# Reshaping a nanobody against an ATP-binding protein from Bacillota

The nanobody covers a helical surface of its target, an ATP-binding protein from Bacillota, where phenylalanines and leucines lie among serines and charged side chains. All structures and outcomes here are computed rather than measured, with each effect judged by comparing modelled interfaces.

Target sequence: MMICEVDDFRALKAALERMCAALERDAVPENAVFDCKLVASELLSNALRYGGGHAAFAAEKQGGEVVIRVRCANNFRPPDRVECSAVDAECGRGLFLVDALSASRTYSEEDGICVIVRIF

Starting nanobody: QVQLQESGGGLVQTGGSLRLSCKASGRGFSKLNMAWSRQAPGKQREFVASINRSGSSTYYSGSVKGRFTVSRDNAKETVYLQMNDLKPEDSAVYYCAASTMDILTDDLELYDYWGRGTQVTVSS

Predicted structure:
Amino acid sequence: MMICEVDDFRALKAALERMCAALERDAVPENAVFDCKLVASELLSNALRYGGGHAAFAAEKQGGEVVIRVRCANNFRPPDRVECSAVDAECGRGLFLVDALSASRTYSEEDGICVIVRIF
Amino acid sequence: QVQLQESGGGLVQTGGSLRLSCKASGRGFSKLNMAWSRQAPGKQREFVASINRSGSSTYYSGSVKGRFTVSRDNAKETVYLQMNDLKPEDSAVYYCAASTMDILTDDLELYDYWGRGTQVTVSS
Repeated sequence: MMICEVDDFRALKAALERMCAALERDAVPENAVFDCKLVASELLSNALRYGGGHAAFAAEKQGGEVVIRVRCANNFRPPDRVECSAVDAECGRGLFLVDALSASRTYSEEDGICVIVRIF
Repeated sequence: QVQLQESGGGLVQTGGSLRLSCKASGRGFSKLNMAWSRQAPGKQREFVASINRSGSSTYYSGSVKGRFTVSRDNAKETVYLQMNDLKPEDSAVYYCAASTMDILTDDLELYDYWGRGTQVTVSS
């Protein structure tokens, strides 16, 4: 399991590199690693822009899935559903892309946003 | 994963124009922020221009602002750099770059994917 804190875009890039390296070590296929990179990038970018400028980030392969968790500094709660053409909620644009690439997305106060990406 | 291939470089006279293209292959082009950079012999690589995923926002280095225009066509998976009023100091290898991060930036370290480059030579 990879865990770190992210408070700027340099740290974000480093976190993505660590996640990708860990997933590659766990033999996650390249396309799934790239999908995870896009998902994590969107969640962490949202956290930096709209979630108080700081995030706790974790990623782990669990069987046929990758579990990605992002917990923001503030009590930001993402919308449950976001439409592709909805541009009035800036943080929701990234979540539409996340939902398109993932099997599920959930939220809790304890764990923040949790996204499942299937490896297949 | 993402592979980038530049084209359109060549020899042009001072004051002339040239259009560079960067074709992407792989998945997710429409989800990538794109940039152009350049490197002249003996110099450090420098930022030229960047464009966000939708093409709605652009950012330019001061040395090219007003002369260069970055654009993209997501249906063709291609980003462009239109270079007008070229000067000898614009001579360099031009590189296309991409980032998965949703940020419009001149920090080249934030770009993950890079092309092989295309040479632009501006004669006096």

At the outset, the binder's CDR3 loop reaches target Phe9, Arg10 and Lys13 and runs along the stretch from Phe34 to Arg49. CDR1 meets target Phe34, Asp35, Leu38 and Leu97, while CDR2 pairs with target Glu42. Residues are numbered sequentially along each chain, without an antibody numbering scheme. Each candidate is made from and compared with the parent, the best design so far.

1. What does D102N do in CDR3? It brings a large predicted loss. In the parent, binder Asp102 has a backbone hydrogen bond with target Arg49 and lies near the like-charged target Glu42. Asparagine removes that charge while keeping a similar shape, yet the candidate cannot be placed reliably on the target. The contacts do not explain the loss.

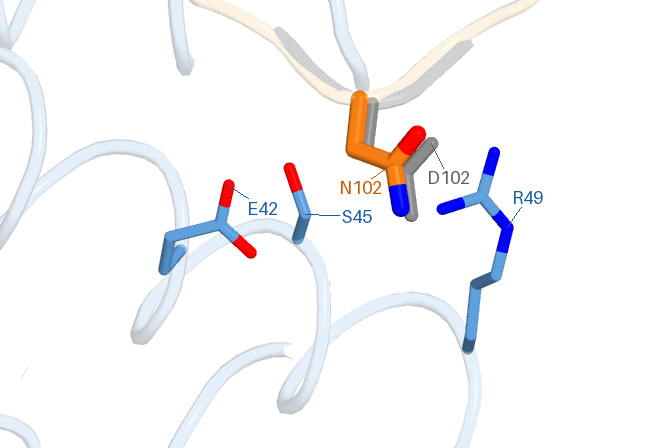
D102N is laid onto the parent's pose, with the old side chain gray, the new one orange, and target Glu42, Ser45 and Arg49 blue. Dashes in these pictures mark polar contacts in a single prediction; the text counts only contacts that most of the models share.

2. How does L32R fare in CDR1? Predicted affinity falls. Binder Leu32 only grazes target Phe34, and the arginine version has no dependable modelled position. A long, charged side chain may fit poorly beside this nonpolar patch, or may disturb the loop itself.

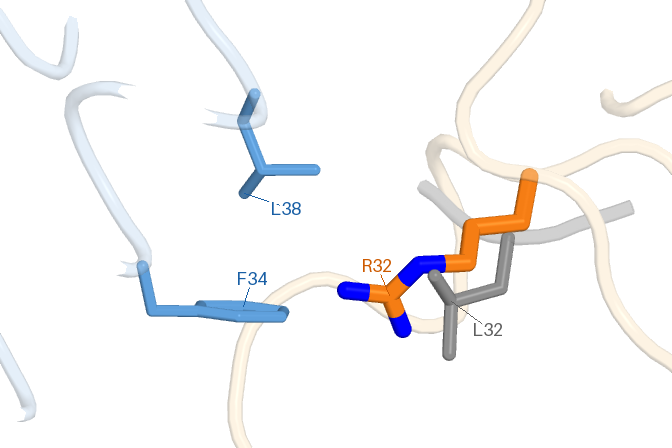
L32R is shown with target Phe34 and Leu38.

3. What comes of R27N + Y111E + D112N? The candidate is a far poorer predicted binder. In the parent, CDR1 Arg27 rests on target Phe34 and forms a salt bridge with target Asp35. In CDR3, Tyr111 brushes target Lys13, while Asp112 pairs with target Lys37 despite lying near target Glu17. The new arrangement is uncertain. Removing the charges behind those salt bridges is a plausible cause, but no replacement can be singled out.

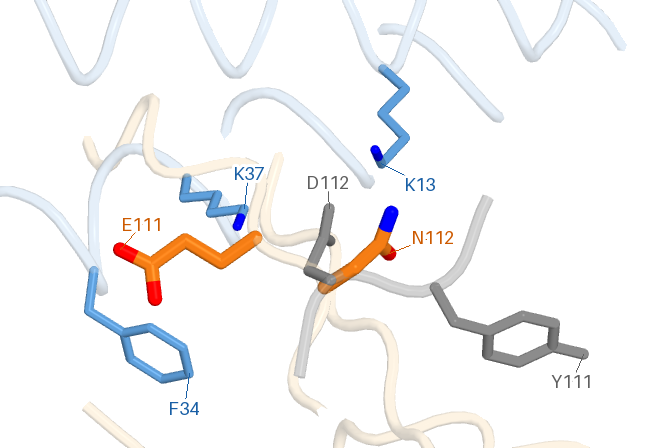
D112N and Y111E are overlaid on the parent's pose beside target Lys13, Phe34 and Lys37.

4. Does K31Y + T100I + D102Y change the picture? Predicted affinity stays about level, and the parent is retained. In CDR1, Tyr31 keeps the lysine's contact with target Leu97 but not Leu38. In CDR3, Ile100 preserves the threonine's contacts with target Lys37, Leu38 and Ser41, adding packing against that serine. Binder Tyr102 lies against target Ser45, Arg49 and Glu90, and its backbone hydrogen bond shifts from Arg49 to Ser45. Elsewhere, binder Arg53 gains a salt bridge with target Glu90, while binder Gln1, Met101 and Asp112 lose links to target Glu30, Ser41 and Lys37, respectively. These changes may cancel out.

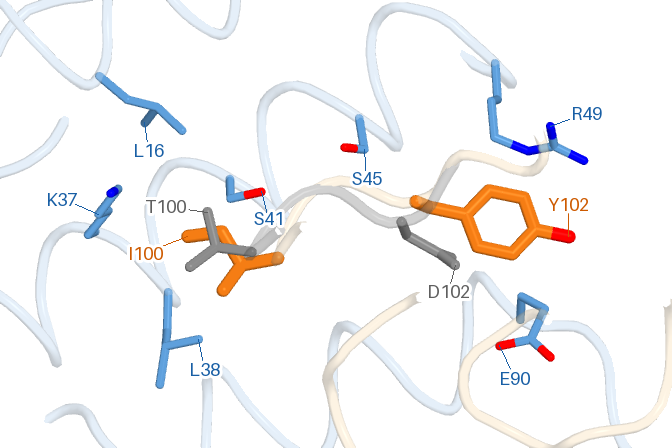
D102Y and T100I appear among target Lys37, Leu38, Ser41, Ser45, Arg49 and Glu90.

5. What is the effect of L110Q in CDR3? The nanobody is predicted to bind far more weakly. Binder Leu110 nestles against target Phe9, Arg10 and Lys13, whose ring and long carbon stems can accommodate a nonpolar neighbour. Glutamine yields no trustworthy complex, perhaps because its polar amide suits that surface badly.

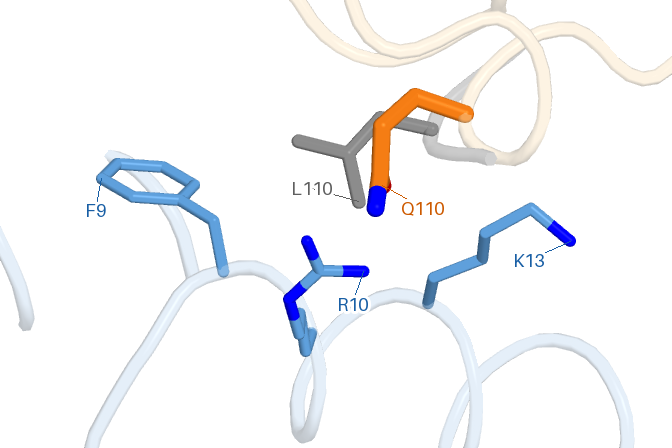
L110Q is drawn with target Phe9, Arg10 and Lys13.

6. How does CDR3 respond to T100L + D102G + D112Y? Predicted affinity falls sharply. The parent's Thr100 sits against target Lys37 and Leu38 with a backbone hydrogen bond to target Ser41, its Asp102 bonds to target Arg49, and its Asp112 pairs with target Lys37. The new contacts cannot be read with confidence. Crowding by leucine, extra flexibility from glycine and removal of a salt bridge could each contribute.

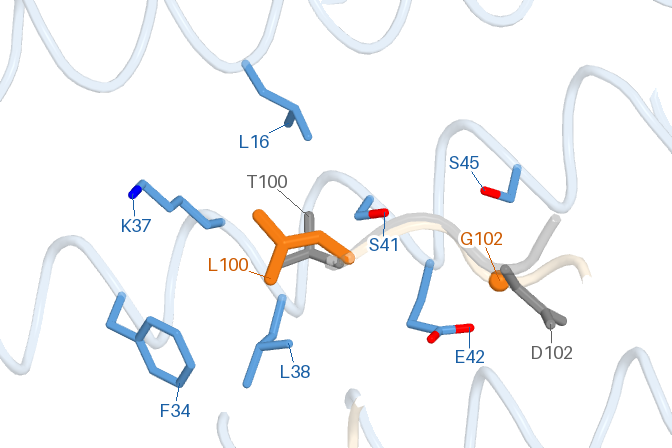
T100L and D102G are seen near target Lys37, Leu38, Ser41, Glu42 and Ser45.

7. What happens with D107F in CDR3? This replacement is predicted to diminish binding greatly. Binder Asp107 forms a salt bridge with target Arg10, which an uncharged phenylalanine cannot reproduce. The candidate's placement is unresolved, but the result suggests that this charge pair helps hold the loop against the target.

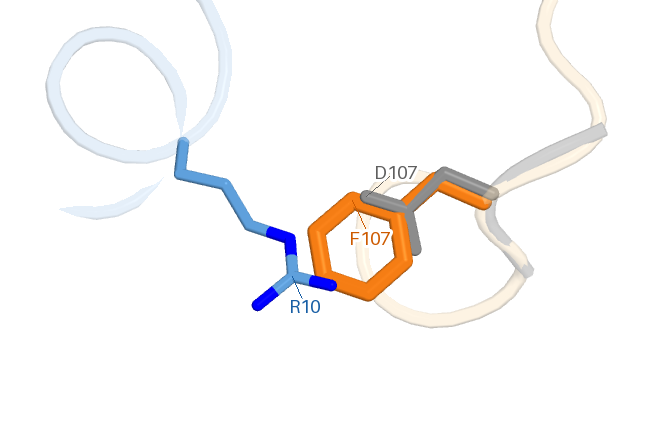
D107F is superimposed on the parent's pose next to target Arg10.

8. Where does L32F + D102T + I103R lead? It leads to a large predicted loss. The parent's Leu32 lightly touches target Phe34, its Asp102 bonds to target Arg49, and its Ile103, in CDR3, leans on target Phe9. No reliable arrangement emerges afterwards. Putting a charge in place of the phenylalanine's nonpolar partner may be costly, though the three effects cannot be separated.

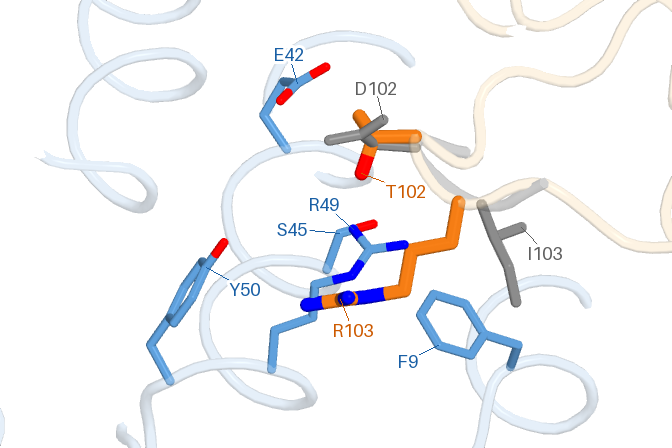
I103R and D102T are laid onto the parent's pose with target Phe9, Glu42, Ser45, Arg49 and Tyr50.

9. What about L110S? Again, the candidate is predicted to bind far more weakly. Serine is small and polar, unlikely to fill the leucine's place against target Phe9, Arg10 and Lys13, and the modelled complex is too uncertain to interpret. Together with the glutamine result, this points to a need for nonpolar bulk at binder position 110.

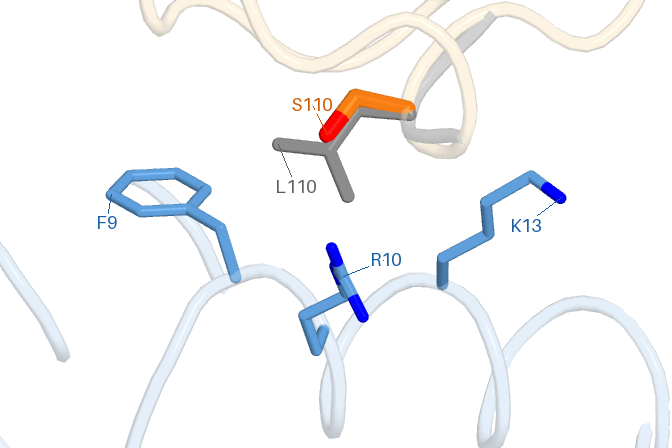
L110S is overlaid on the parent's pose beside target Phe9, Arg10 and Lys13.

10. How does K31L play out in CDR1? Predicted affinity rises, and this candidate becomes the parent. Binder Leu31 touches target Leu38 and Leu97, just as the lysine does. Since the partners are unchanged, the likely advantage is chemical: leucine can cover two nonpolar side chains without bringing along a charge that prefers water.

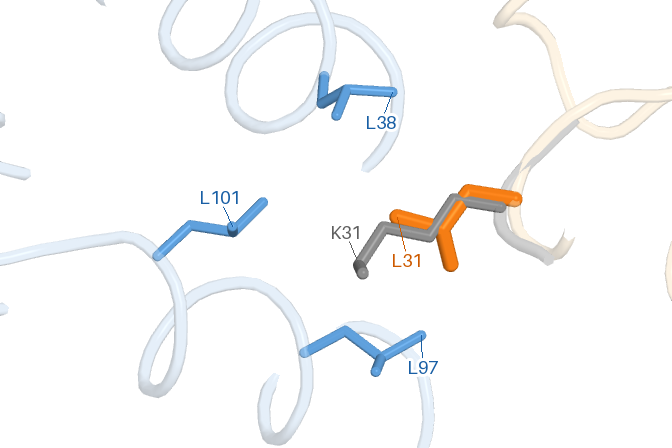
K31L is shown with target Leu38, Leu97 and Leu101.

11. What does L31N do at the same position? It makes a poorer predicted binder, so leucine stays. Binder Asn31 still reaches target Leu97 but loses target Leu38. A small polar amide probably covers this patch less well than leucine does.

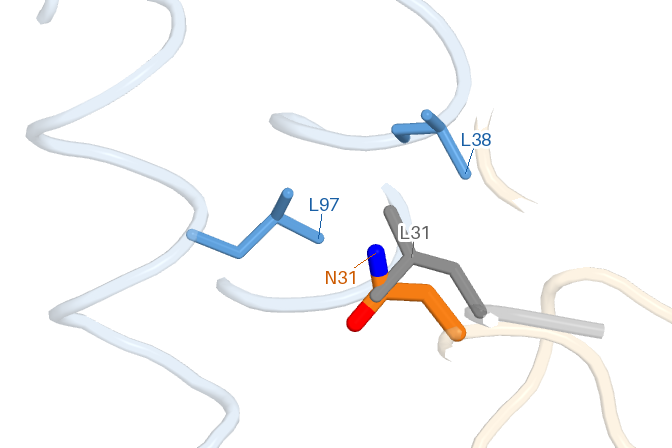
L31N appears beside target Leu38 and Leu97.

12. How does R53K + I103L + E109Q compare with the parent? The combination is predicted to diminish binding. In CDR2, Lys53 preserves the salt bridge with target Glu42, and in CDR3, Leu103 still meets target Phe9. Binder Gln109 stays against target Arg10, but trades the glutamate's salt bridge for a hydrogen bond and loses the backbone hydrogen bond to target Lys13. That is the most visible change, though it is not tested separately.

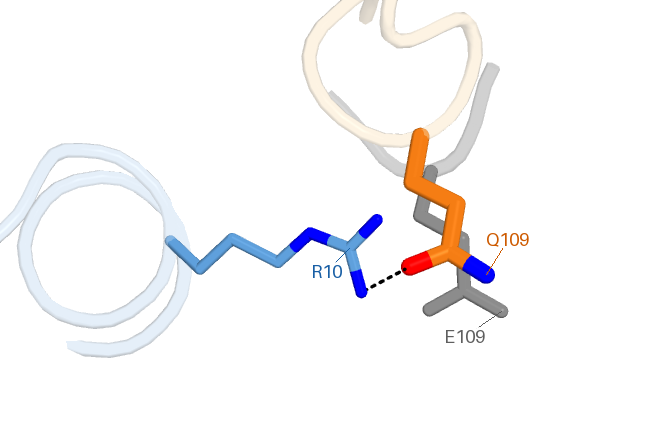
E109Q is drawn with target Arg10.

13. What does I103L do alone? Predicted binding is essentially unchanged, and the parent keeps isoleucine. Both isomers rest against target Phe9, which appears to accept either branching pattern. The previous candidate's loss therefore probably involves R53K, E109Q or an interplay among the replacements.

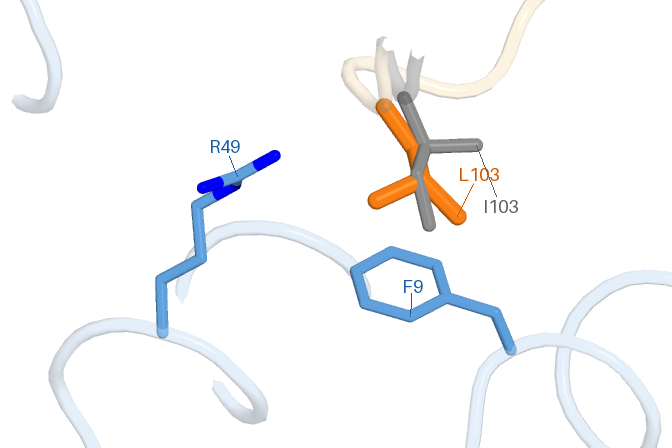
I103L is seen with target Phe9 and Arg49.

14. What follows from M101I in CDR3? The nanobody is predicted to bind more tightly, and the replacement is carried forward. Binder Met101 lies against target Leu12 and Lys13, and isoleucine keeps both while adding target Phe9. The position's backbone hydrogen bond to target Ser41 disappears, as does the salt bridge between binder Glu109 and target Arg10. A stiffer, branched side chain may fit this nonpolar spot well enough to outweigh those losses.

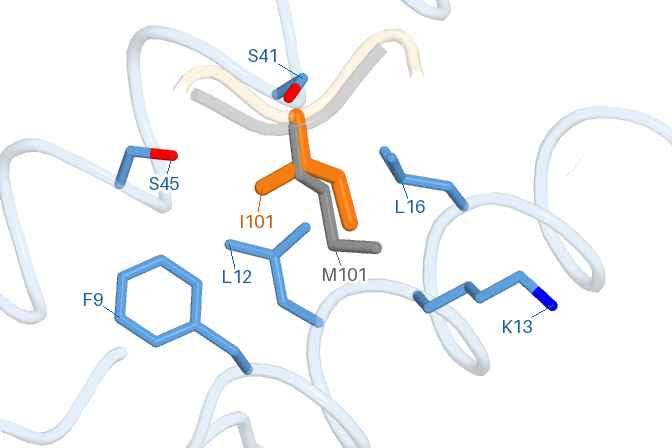
M101I is shown among target Phe9, Leu12, Lys13, Leu16, Ser41 and Ser45.

15. How does D102N behave on this parent? Predicted affinity holds about steady, and the replacement is not adopted. Binder Asn102 retains the backbone hydrogen bond to target Arg49 and removes the like charge near target Glu42. The same replacement gives a large predicted loss in the starting design, so its effect depends on context. Perhaps binder Leu31 and Ile101 make the interface more tolerant.

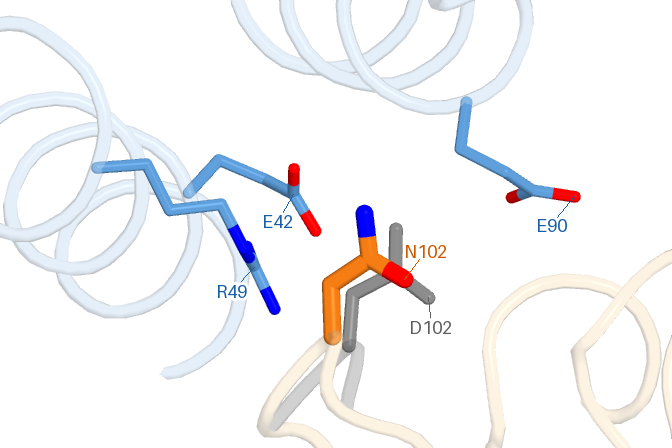
D102N appears with target Glu42, Arg49 and Glu90.

16. Does L31M alter predicted binding? Not appreciably, so leucine remains. Binder Met31 keeps the contacts with target Leu38 and Leu97 and extends to target Leu101. The extra reach may be offset by the cost of ordering a more flexible side chain.

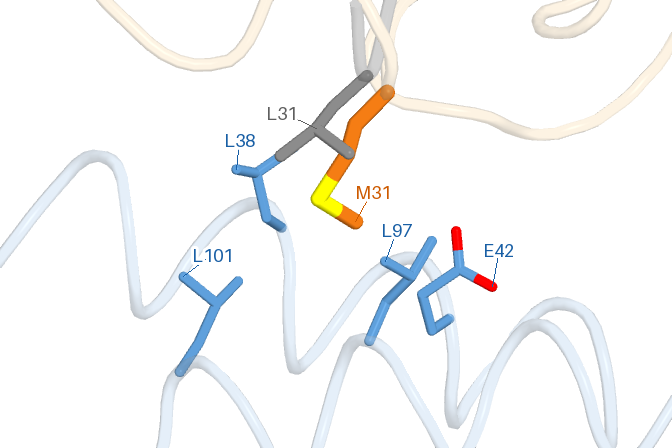
L31M is drawn beside target Leu38, Glu42, Leu97 and Leu101.

17. What results from S99G + T100V + D102N in CDR3? There is a predicted gain, and all three replacements pass into the parent. Binder position 99 has no lasting target contact as either serine or glycine. Binder Val100 keeps the packing against target Lys37 and Leu38 and the backbone hydrogen bond to target Ser41, but drops the contact that threonine makes with target Phe34 in this background. Binder Asn102 still bonds to target Arg49, without a like charge near target Glu42, and binder Tyr111 gains a backbone hydrogen bond to target Lys13. Since D102N alone is neutral on the same parent, valine's nonpolar surface, a loop adjustment allowed by glycine, or the combination may be responsible.

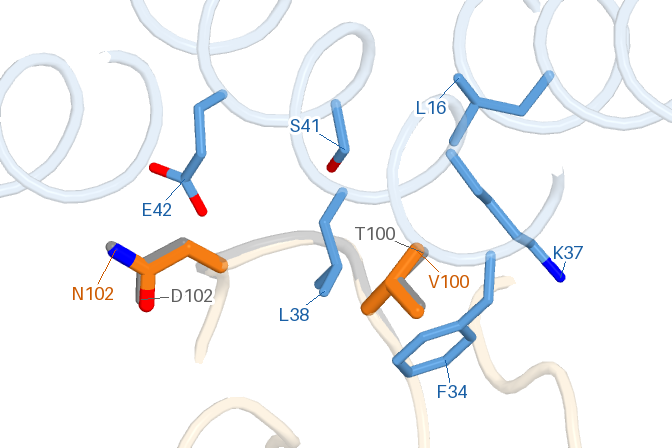
T100V and D102N are shown with target Phe34, Lys37, Leu38, Ser41 and Glu42.

18. How does R53Y + V100D + L110Y turn out? Predicted affinity falls steeply, and the parent stands. Binder Tyr53 gives up the salt bridge with target Glu42 and rests on target Gly92 and Arg93. Binder Asp100 gains a salt bridge with target Lys37 but leaves target Leu38, and its backbone hydrogen bond moves from target Ser41 to Arg93. Binder Tyr110 keeps target Phe9, adds target Lys13 and exchanges packing on target Arg10 for a hydrogen bond to its backbone. Binder Leu31 and Asn102 also pick up target Arg93, while binder Leu31, Glu109 and Tyr111 lose contacts with target Leu38, Arg10 and Lys13, respectively. The new contacts apparently fail to make up for the old, though no single replacement can be blamed.

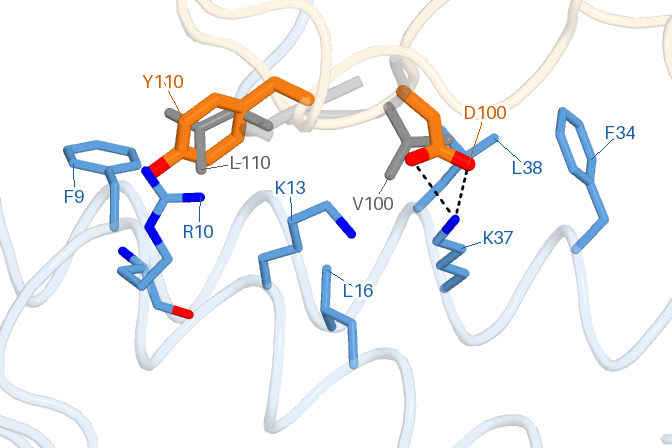
V100D and L110Y appear among target Phe9, Arg10, Lys13, Phe34, Lys37 and Leu38.

The best design overall is candidate 17, which carries K31L + S99G + T100V + M101I + D102N. It is a far better predicted binder than the starting nanobody, and its interface is modelled with confidence.

Final nanobody: QVQLQESGGGLVQTGGSLRLSCKASGRGFSLLNMAWSRQAPGKQREFVASINRSGSSTYYSGSVKGRFTVSRDNAKETVYLQMNDLKPEDSAVYYCAAGVINILTDDLELYDYWGRGTQVTVSS

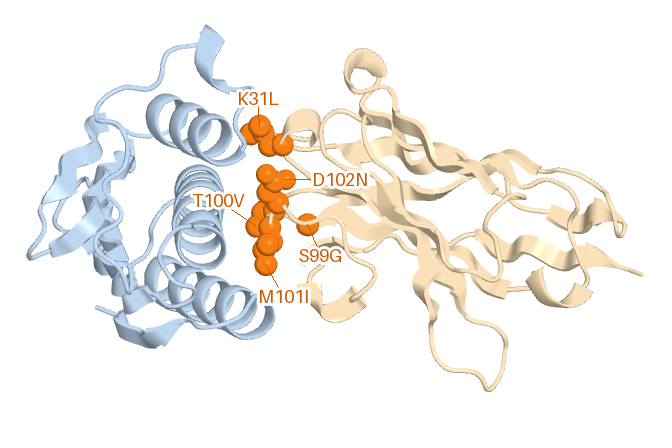
The whole final complex is shown with the target pale blue, the binder pale orange, and side chains that differ from the start as orange spheres.

What does this target want from a binder? The predictions favor medium-sized nonpolar side chains on two patches. Around target Leu38 and Leu97, that means leucine or methionine at binder position 31. Valine at binder position 100 fits there too, although its support comes only in combination with Gly99 and Asn102. Around target Phe9, the binder does best with isoleucine at 101, isoleucine or leucine at 103, and leucine at 110.

Around those patches, the predictions favor keeping complementary charges: binder Arg27 with target Asp35, binder Arg53 with target Glu42, binder Asp107 and Glu109 with target Arg10, and binder Asp112 with target Lys37. Of these binder residues, only Asp107 is tested on its own.

The predictions argue against glutamine or serine at binder position 110, lysine or asparagine at 31, arginine at 32 and phenylalanine at 107. New charges at 100 and 103 also look risky, though that evidence comes from combined replacements. On this surface, predicted binding seems to depend more on matching each patch's chemistry than on adding contacts.